# A nanobody against small ribosomal subunit protein bS20

The target is small ribosomal subunit protein bS20 from Planctomycetota.

Target sequence: MAHSLSANKRIRQNAKRRLRNRLQKKNVKLHIRKVEELLVKKDATAAATAIRDAQRTLDRMGVKKALHPNTVARRKSRMARRLNAVMKAASAG

Starting nanobody, numbered sequentially along the chain: EVQLVESGGGVVQPGGSLRLSCVASRIISRNTLMAWYRQTPGNQRDWLATIQDKSFILYADSVKGRFTVSRDNAKNTVYLQMNSLRPEDTALYYCRDGNAKYWGQGTLVTVSS

Computed backbone of the complex, before any changes:
């Protein structure tokens, strides 16, 4: 009986954890969309600010194991490459 | 108009280190993104590292852990510390700010026995 009550508490706590992780993943996607919008506009300074925020959110997700570390690293690498492609562009004749 | 001059290149053996410098002709804003690139013959310039401040530094995966970018705003200089150099790091190295329209001459790094 006590073990059964502990199992029910664990089930409820796991459900709360899953919802929190889902909301945090949605928040990460929103940060990444902000970065992409600013990169399309070629606003490197604003994009850098958005990337800073997205990287902090991704790192938090990795620490909480809401995203695999390889996924966190891959998304950070892609944002960095996109920003620097915008910066690399030159008005060469 | 800001002009950027790269220096510090040379010949080094594999496993060696070099520190490159990028000196600006005028004071650069502390919010300006500064970046390093390199180029081998026949290829496009590859991005290596970007710095805005100590809290915002980005590295390409190929150099992460081996290269360190830093800046000294009092000297209008950005540095690239390159460690554990490999023959594939042989290239012309360039720096840029986010507003630059032209590339400089670059500084040549040769990694060879």
């Amino acid at each position: 009986m006590a073990h059964s009550l502990s199992a029910n508490k664990r089930i409820r706590q796991n459900a709360k954890r899953r919802l929190r992780n889902r909301l945090q993943k949605k928040n990460v996607k929103l940060h990444i969309r902000k970065v992409e919008e600013l990169l399309v506009k070629k606003d490197a300074t604003a994009a850098a600010t958005a990337i800073r925020d997205a990287q902090r959110t991704l790192d938090r997700m990795g620490v909480k194991k809401a995203l695999h570390p390889n996924t966190v690293a891959r998304r950070k690498s892609r944002m960095a490459r996109r920003l620097n492609a915008v910066m690399k562009a030159a008005s060469a004749g | 108009e800001v002009q950027l001059v790269e220096s510090g290149g040379g010949v080094v053996q594999p496993g060696g280190s070099l520190r490159l410098s990028c000196v600006a002709s005028r004071i650069i804003s502390r919010n300006t993104l500064m970046a390093w690139y390199r180029q081998t013959p026949g290829n496009q310039r590859d991005w290596l590292a970007t710095i805005q401040d100590k809290s915002f530094i980005l590295y390409a995966d190929s150099v992460k852990g081996r290269f360190t970018v830093s800046r000294d705003n009092a000297k209008n200089t950005v540095y690239l510390q390159m460690n554990s150099l490999r023959p594939e790091d042989t290239a012309l190295y360039y720096c840029r700010d986010g507003n630059a329209k032209y590339w400089g001459q670059g500084t040549l790094v040769t990694v060879s026995s």

All structures and outcomes here come from computational predictions of the binding interface, not from measurements.

## CDR3 and CDR2 near target Ser91 and Arg52

Introducing Lys101 to Leu in the binder's CDR3 is predicted to leave binding intact. The lysine only grazes target Ser91, and the leucine grazes Ser91 and Ala92. Neither packs firmly, and the starting design stays.

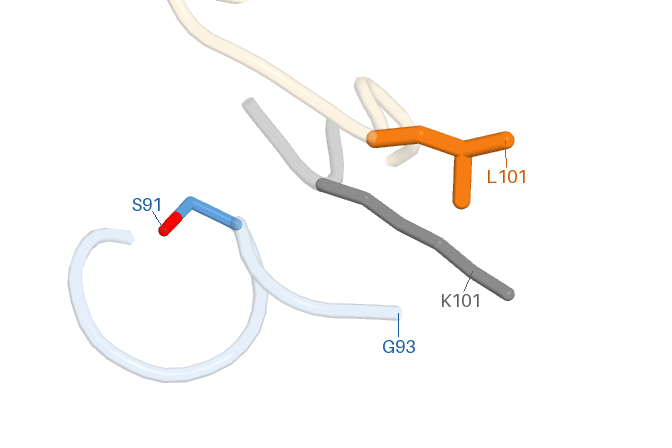
Lys101 to Leu near target Ser91 and Gly93, with the old side chain gray, the new one orange and target residues blue. Here and below, any dashes link polar atoms that lie close in one sampled model; only those that persist from model to model count as bonds in the text.

The Ser55 to Lys variant, in CDR2, is expected to keep the starting affinity. Both side chains just brush target Arg52, so the added positive charge probably lies too far out to matter. The substitution is not kept.

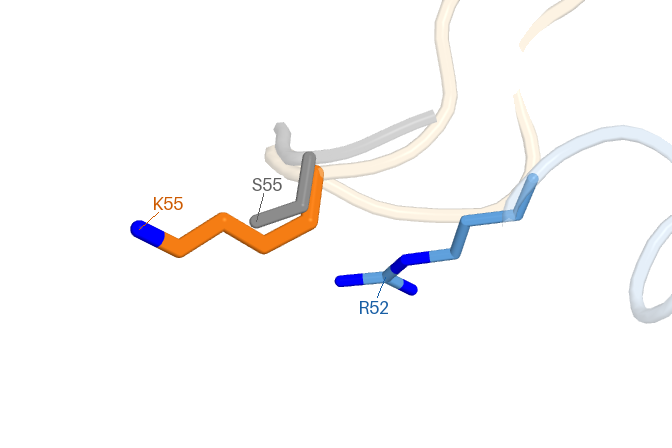
Ser55 to Lys beside target Arg52.

Lys101 to Ser appears to have little effect on modelled binding, and is also set aside. Serine makes the same faint contact with target Ser91. With charged, nonpolar and small polar residues all performing alike, this position seems to contribute little.

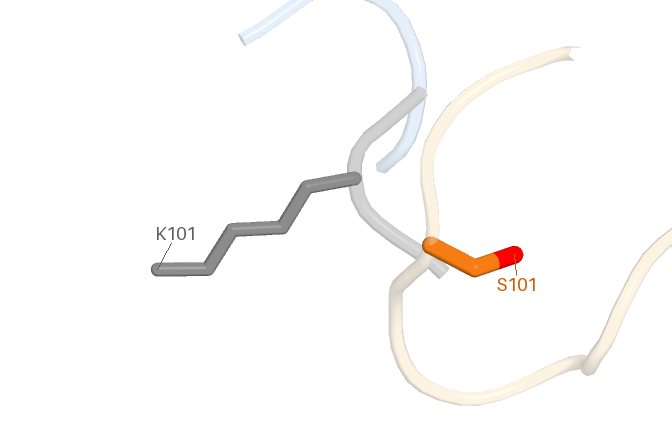
Lys101 to Ser, with the old binder laid onto the new pose and no target residue close enough to draw.

## CDR1 and CDR2 around target Ala48

Introducing Phe56 to Asp in CDR2 is predicted to lower binding. The phenylalanine packs against target Ala48, Ile51, Arg52 and Leu83, while the variant has no reliable pose. Aspartate could in principle pair with the arginine, but it is likely a poor cover for this mostly nonpolar patch.

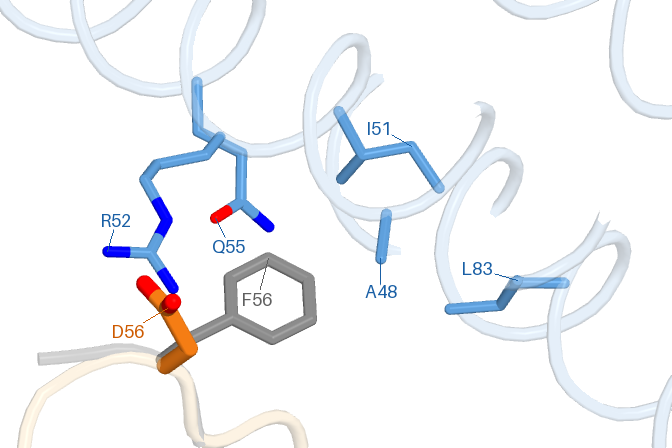
Phe56 to Asp, laid onto the earlier pose, with target Ala48, Ile51, Arg52, Gln55 and Leu83.

The Leu33 to Tyr variant, in CDR1, is expected to lose affinity. Leucine rests on target Ala44, Ala48 and Met87. The tyrosine variant cannot be placed with confidence, perhaps because a large ring with a polar tip fits badly against these nonpolar side chains.

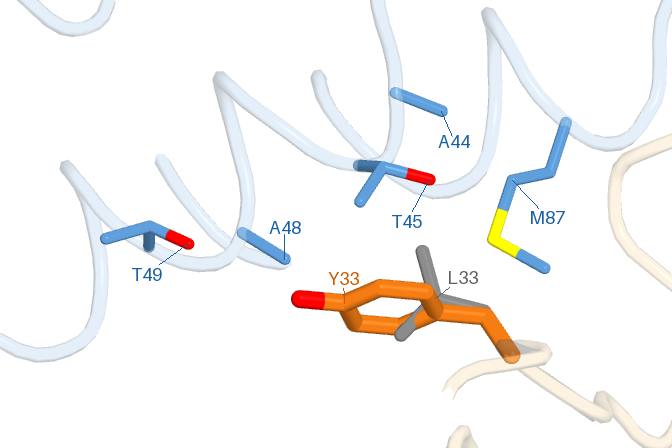
Leu33 to Tyr, laid onto the earlier pose, with target Ala44, Thr45, Ala48, Thr49 and Met87.

Phe56 to Ile appears to improve predicted binding, and becomes the best design so far. Isoleucine keeps the packing on target Ala48, Ile51 and Arg52 but does not reach Leu83, and the pose shifts. The backbone of binder Leu33 gains a hydrogen bond to target Thr45. Framework Tyr37 leaves target Lys88, packs on Ser91 and bonds to the backbone of Met87.

The shift costs the hydrogen bonds from the binder's Arg45 backbone to target Lys88 and from binder Trp47 to target Asn84. A smaller side chain that is still hydrophobic may let the whole nanobody settle more favorably.

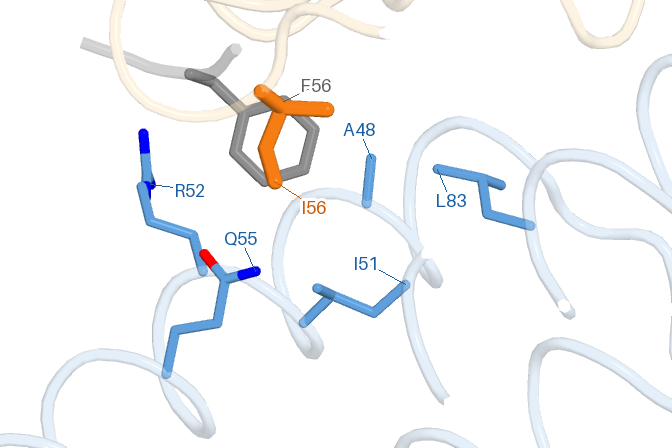
Phe56 to Ile among target Ala48, Ile51, Arg52, Gln55 and Leu83.

## The loops facing target Thr45 and Arg52

Introducing Asp53 to Thr in CDR2 is predicted to lower binding relative to the Ile56 design. Aspartate forms a salt bridge with target Arg52, whereas neutral threonine hardly meets it. Loss of the charge pair is the likely cause.

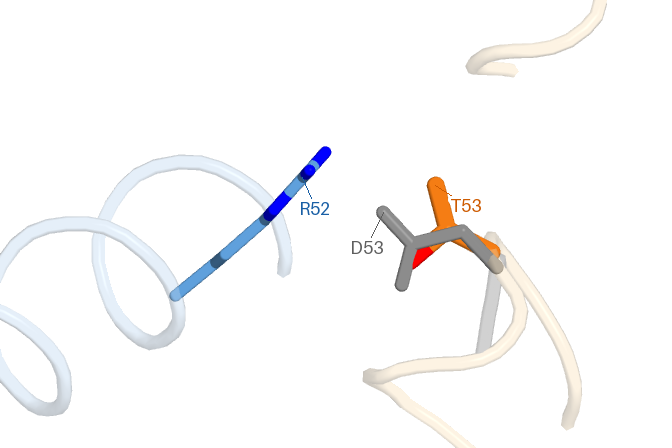
Asp53 to Thr beside target Arg52.

The Asp97 to Ser variant, in CDR3, is expected to lose a great deal of affinity, and it has no dependable pose. The aspartate only skims target Thr45, so its contacts do not explain the loss. It might help shape the loop, or offer a useful negative charge near a strongly basic protein.

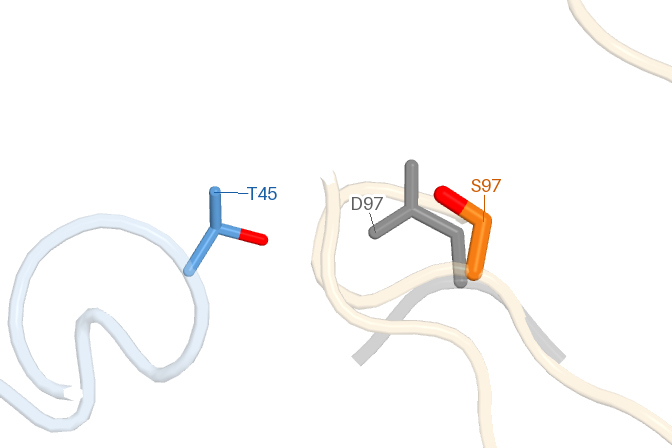
Asp97 to Ser, laid onto the earlier pose, near target Thr45.

Gln52 to Leu in CDR2 appears to improve modelled binding, and is carried forward with Ile56. In the shifted pose, glutamine packs on target Ala48 and hydrogen bonds to Thr49 and the backbone of Thr45. Leucine retains only the packing on Ala48. Burying an amide means stripping away its water, so those bonds may be worth less than a nonpolar cover for the alanine.

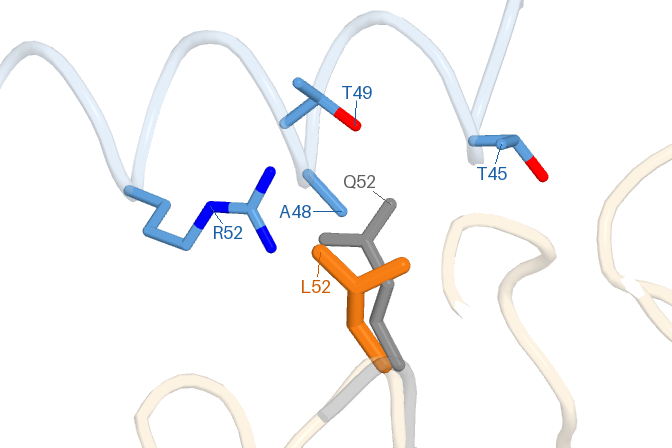
Gln52 to Leu with target Thr45, Ala48, Thr49 and Arg52.

Introducing Asp53 to Pro is predicted to lower binding sharply, and leaves the pose uncertain. Like threonine, proline cannot form the salt bridge to target Arg52. Its rigid backbone may also distort CDR2.

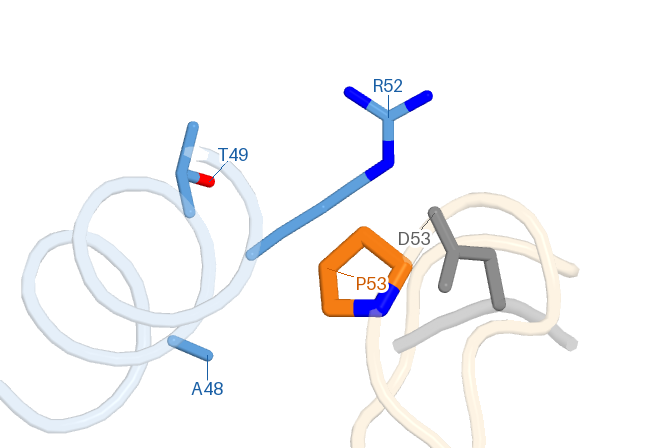
Asp53 to Pro with target Ala48, Thr49 and Arg52.

The Ser55 to Phe variant is expected to keep the affinity of the best design so far, and is not adopted. Serine lightly touches target Arg52 and Gln55, while the ring packs on Arg52. Aromatic rings often pair well with arginine, but here the added contact brings no clear benefit.

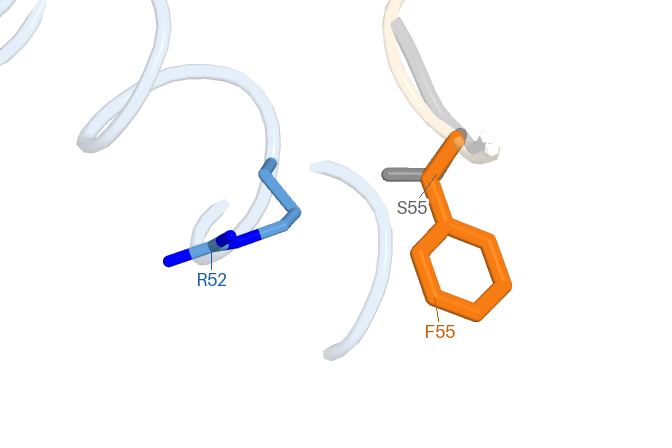
Ser55 to Phe beside target Arg52.

## CDR1 and CDR3 near target Met87 and Ala90

Leu33 to Arg appears to impair predicted binding severely, with no trustworthy pose. In the best design so far, leucine packs on target Ala44, Thr45, Ala48 and Met87, and its backbone bonds to Thr45. Arginine and tyrosine are both longer and more polar than leucine, which suggests that this site needs a compact hydrophobic residue. Burying a charge would add a further cost.

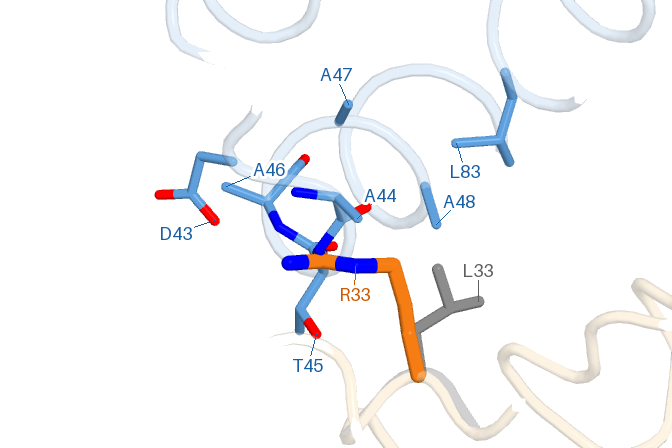
Leu33 to Arg, laid onto the earlier pose, with the target stretch from Asp43 to Ala48 and Leu83.

Introducing Arg96 to Lys in CDR3 is predicted to leave binding about the same. Arginine hydrogen bonds to the backbone of target Ala90, while lysine makes no consistent contact. That bond, near the end of the target chain, seems dispensable, though arginine stays in the design.

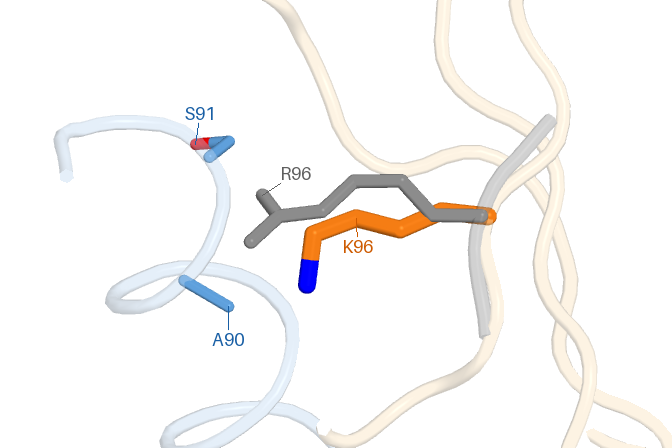
Arg96 to Lys near target Ala90 and Ser91.

## CDR2 along the target's helices

The Ile56 to Phe variant, which restores the original residue alongside Leu52, is expected to lose affinity. Isoleucine now packs on target Ile51 and Arg52. The ring also reaches Ala48 and Leu83, and the pose shifts again. Binder Leu33 picks up target Leu83, binder Ala35 meets target Met87, and binder Tyr37 returns to target Lys88.

In exchange, Tyr37 loses its bond to the Met87 backbone and its packing on Ser91, and the binder's Arg45 backbone loses a bond to target Ser91. Isoleucine is thus preferred with either residue at binder position 52, probably because the pose it allows outweighs the ring's wider contact.

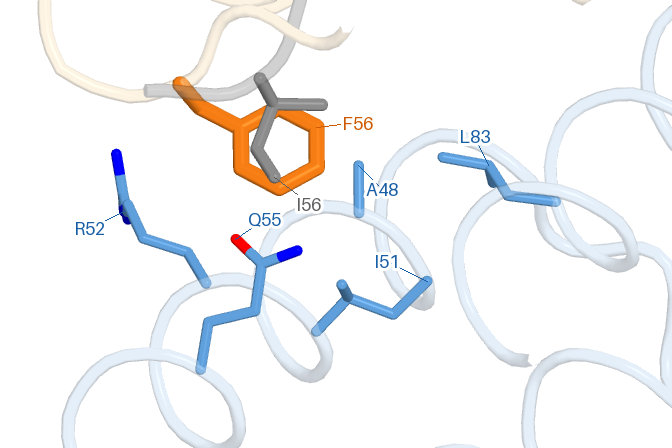
Ile56 to Phe among target Ala48, Ile51, Arg52, Gln55 and Leu83.

Leu58 to Phe appears to improve computed binding, and joins Leu52 and Ile56 in the best design so far. Leucine packs on target Leu83 and Asn84, while phenylalanine packs on Ala80 and Leu83. The broad ring plausibly suits this nonpolar stretch of helix, covering Leu83 from a position that can accommodate its bulk.

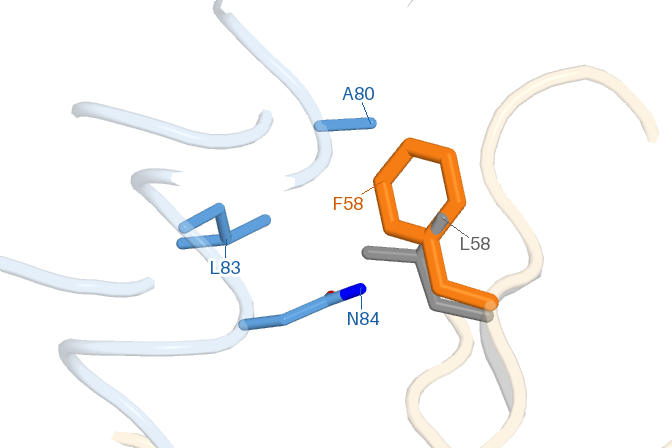
Leu58 to Phe with target Ala80, Leu83 and Asn84.

Introducing Asp53 to Ser is predicted to lower binding greatly. The salt bridge to target Arg52 disappears, serine finds no stable contact, and binder Ile56 loses its packing on target Ile51. Every neutral replacement tried here does worse, suggesting that the charge pair helps hold CDR2 against the helix.

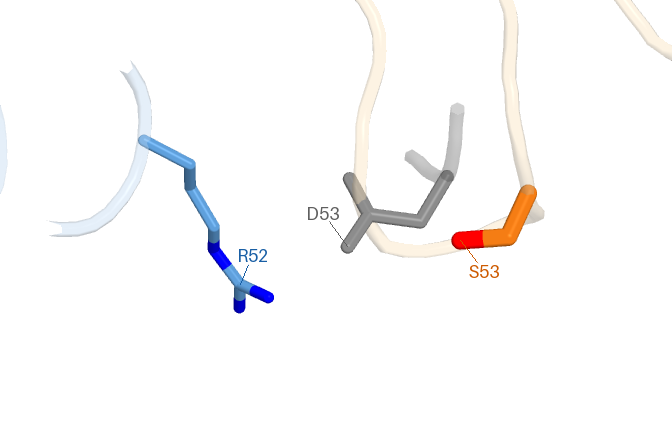
Asp53 to Ser beside target Arg52.

The Ser55 to Asp variant is expected to keep about the same affinity, so serine remains. Serine's slight contacts with target Arg52 and Gln55 give way to equally slight ones with target Gln55 and Arg56, and no salt bridge forms. A nearby arginine is evidently not enough to make an added negative charge useful.

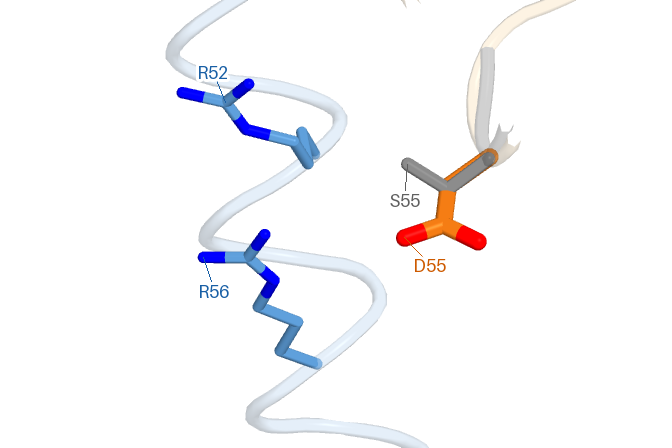
Ser55 to Asp near target Arg52 and Arg56.

Ile56 to Gly appears to impair modelled binding heavily. Isoleucine's packing on target Ile51 and Arg52 is gone, and glycine makes no lasting contact. The Leu33 backbone bond to target Thr45 is also lost, as are the bonds from binder Asn99 to target Asp43 and the Thr45 backbone. A moderate hydrophobic side chain here seems to steady the other loops as well.

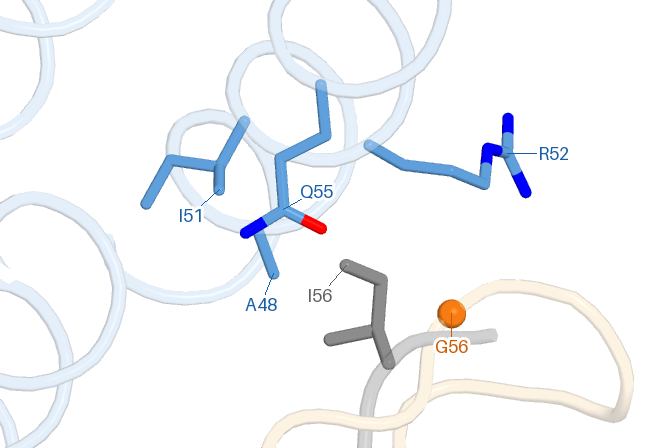
Ile56 to Gly among target Ala48, Ile51, Arg52 and Gln55.

## The design and its interface

The best design overall carries Gln52 to Leu, Phe56 to Ile and Leu58 to Phe, all in CDR2. It is predicted to bind far better than the starting nanobody, and its interface is modelled with confidence.

Final sequence: EVQLVESGGGVVQPGGSLRLSCVASRIISRNTLMAWYRQTPGNQRDWLATILDKSIIFYADSVKGRFTVSRDNAKNTVYLQMNSLRPEDTALYYCRDGNAKYWGQGTLVTVSS

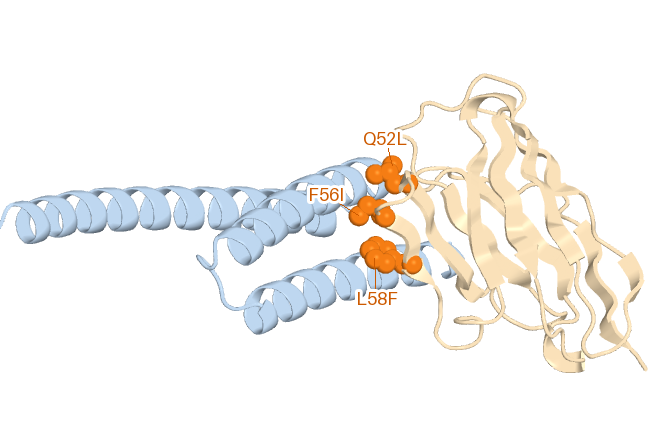
The final complex, with the target pale blue, the binder pale orange and the side chains that differ from the start as orange spheres.

The predictions favor well-sized hydrophobic side chains on the target's helical face. On the binder, that means Leu33 against target Ala44, Thr45, Ala48 and Met87, Leu52 on Ala48, Ile56 on Ile51 and Arg52, and Phe58 on Ala80 and Leu83. They also favor a negative charge at binder position 53 to pair with target Arg52, and keeping Asp97, although its role is unexplained.

Other binder residues support this core but are untested by substitution. Asn31 bonds to target Arg52, and Asn99 to target Asp43 and the adjoining backbone. Framework Tyr37, Arg45, Trp47 and Trp103 line the target helix from Asn84 to Ser91.

The predictions argue against long, polar side chains at binder position 33, neutral residues at 53, and glycine, aspartate or phenylalanine at 56. Positions 55 and 101 tolerate varied chemistry without gain, and 96 accepts lysine. Extra contacts alone are a poor guide for this target, where the predictions favor nonpolar residues that fit the pose, with the salt bridge to target Arg52 intact.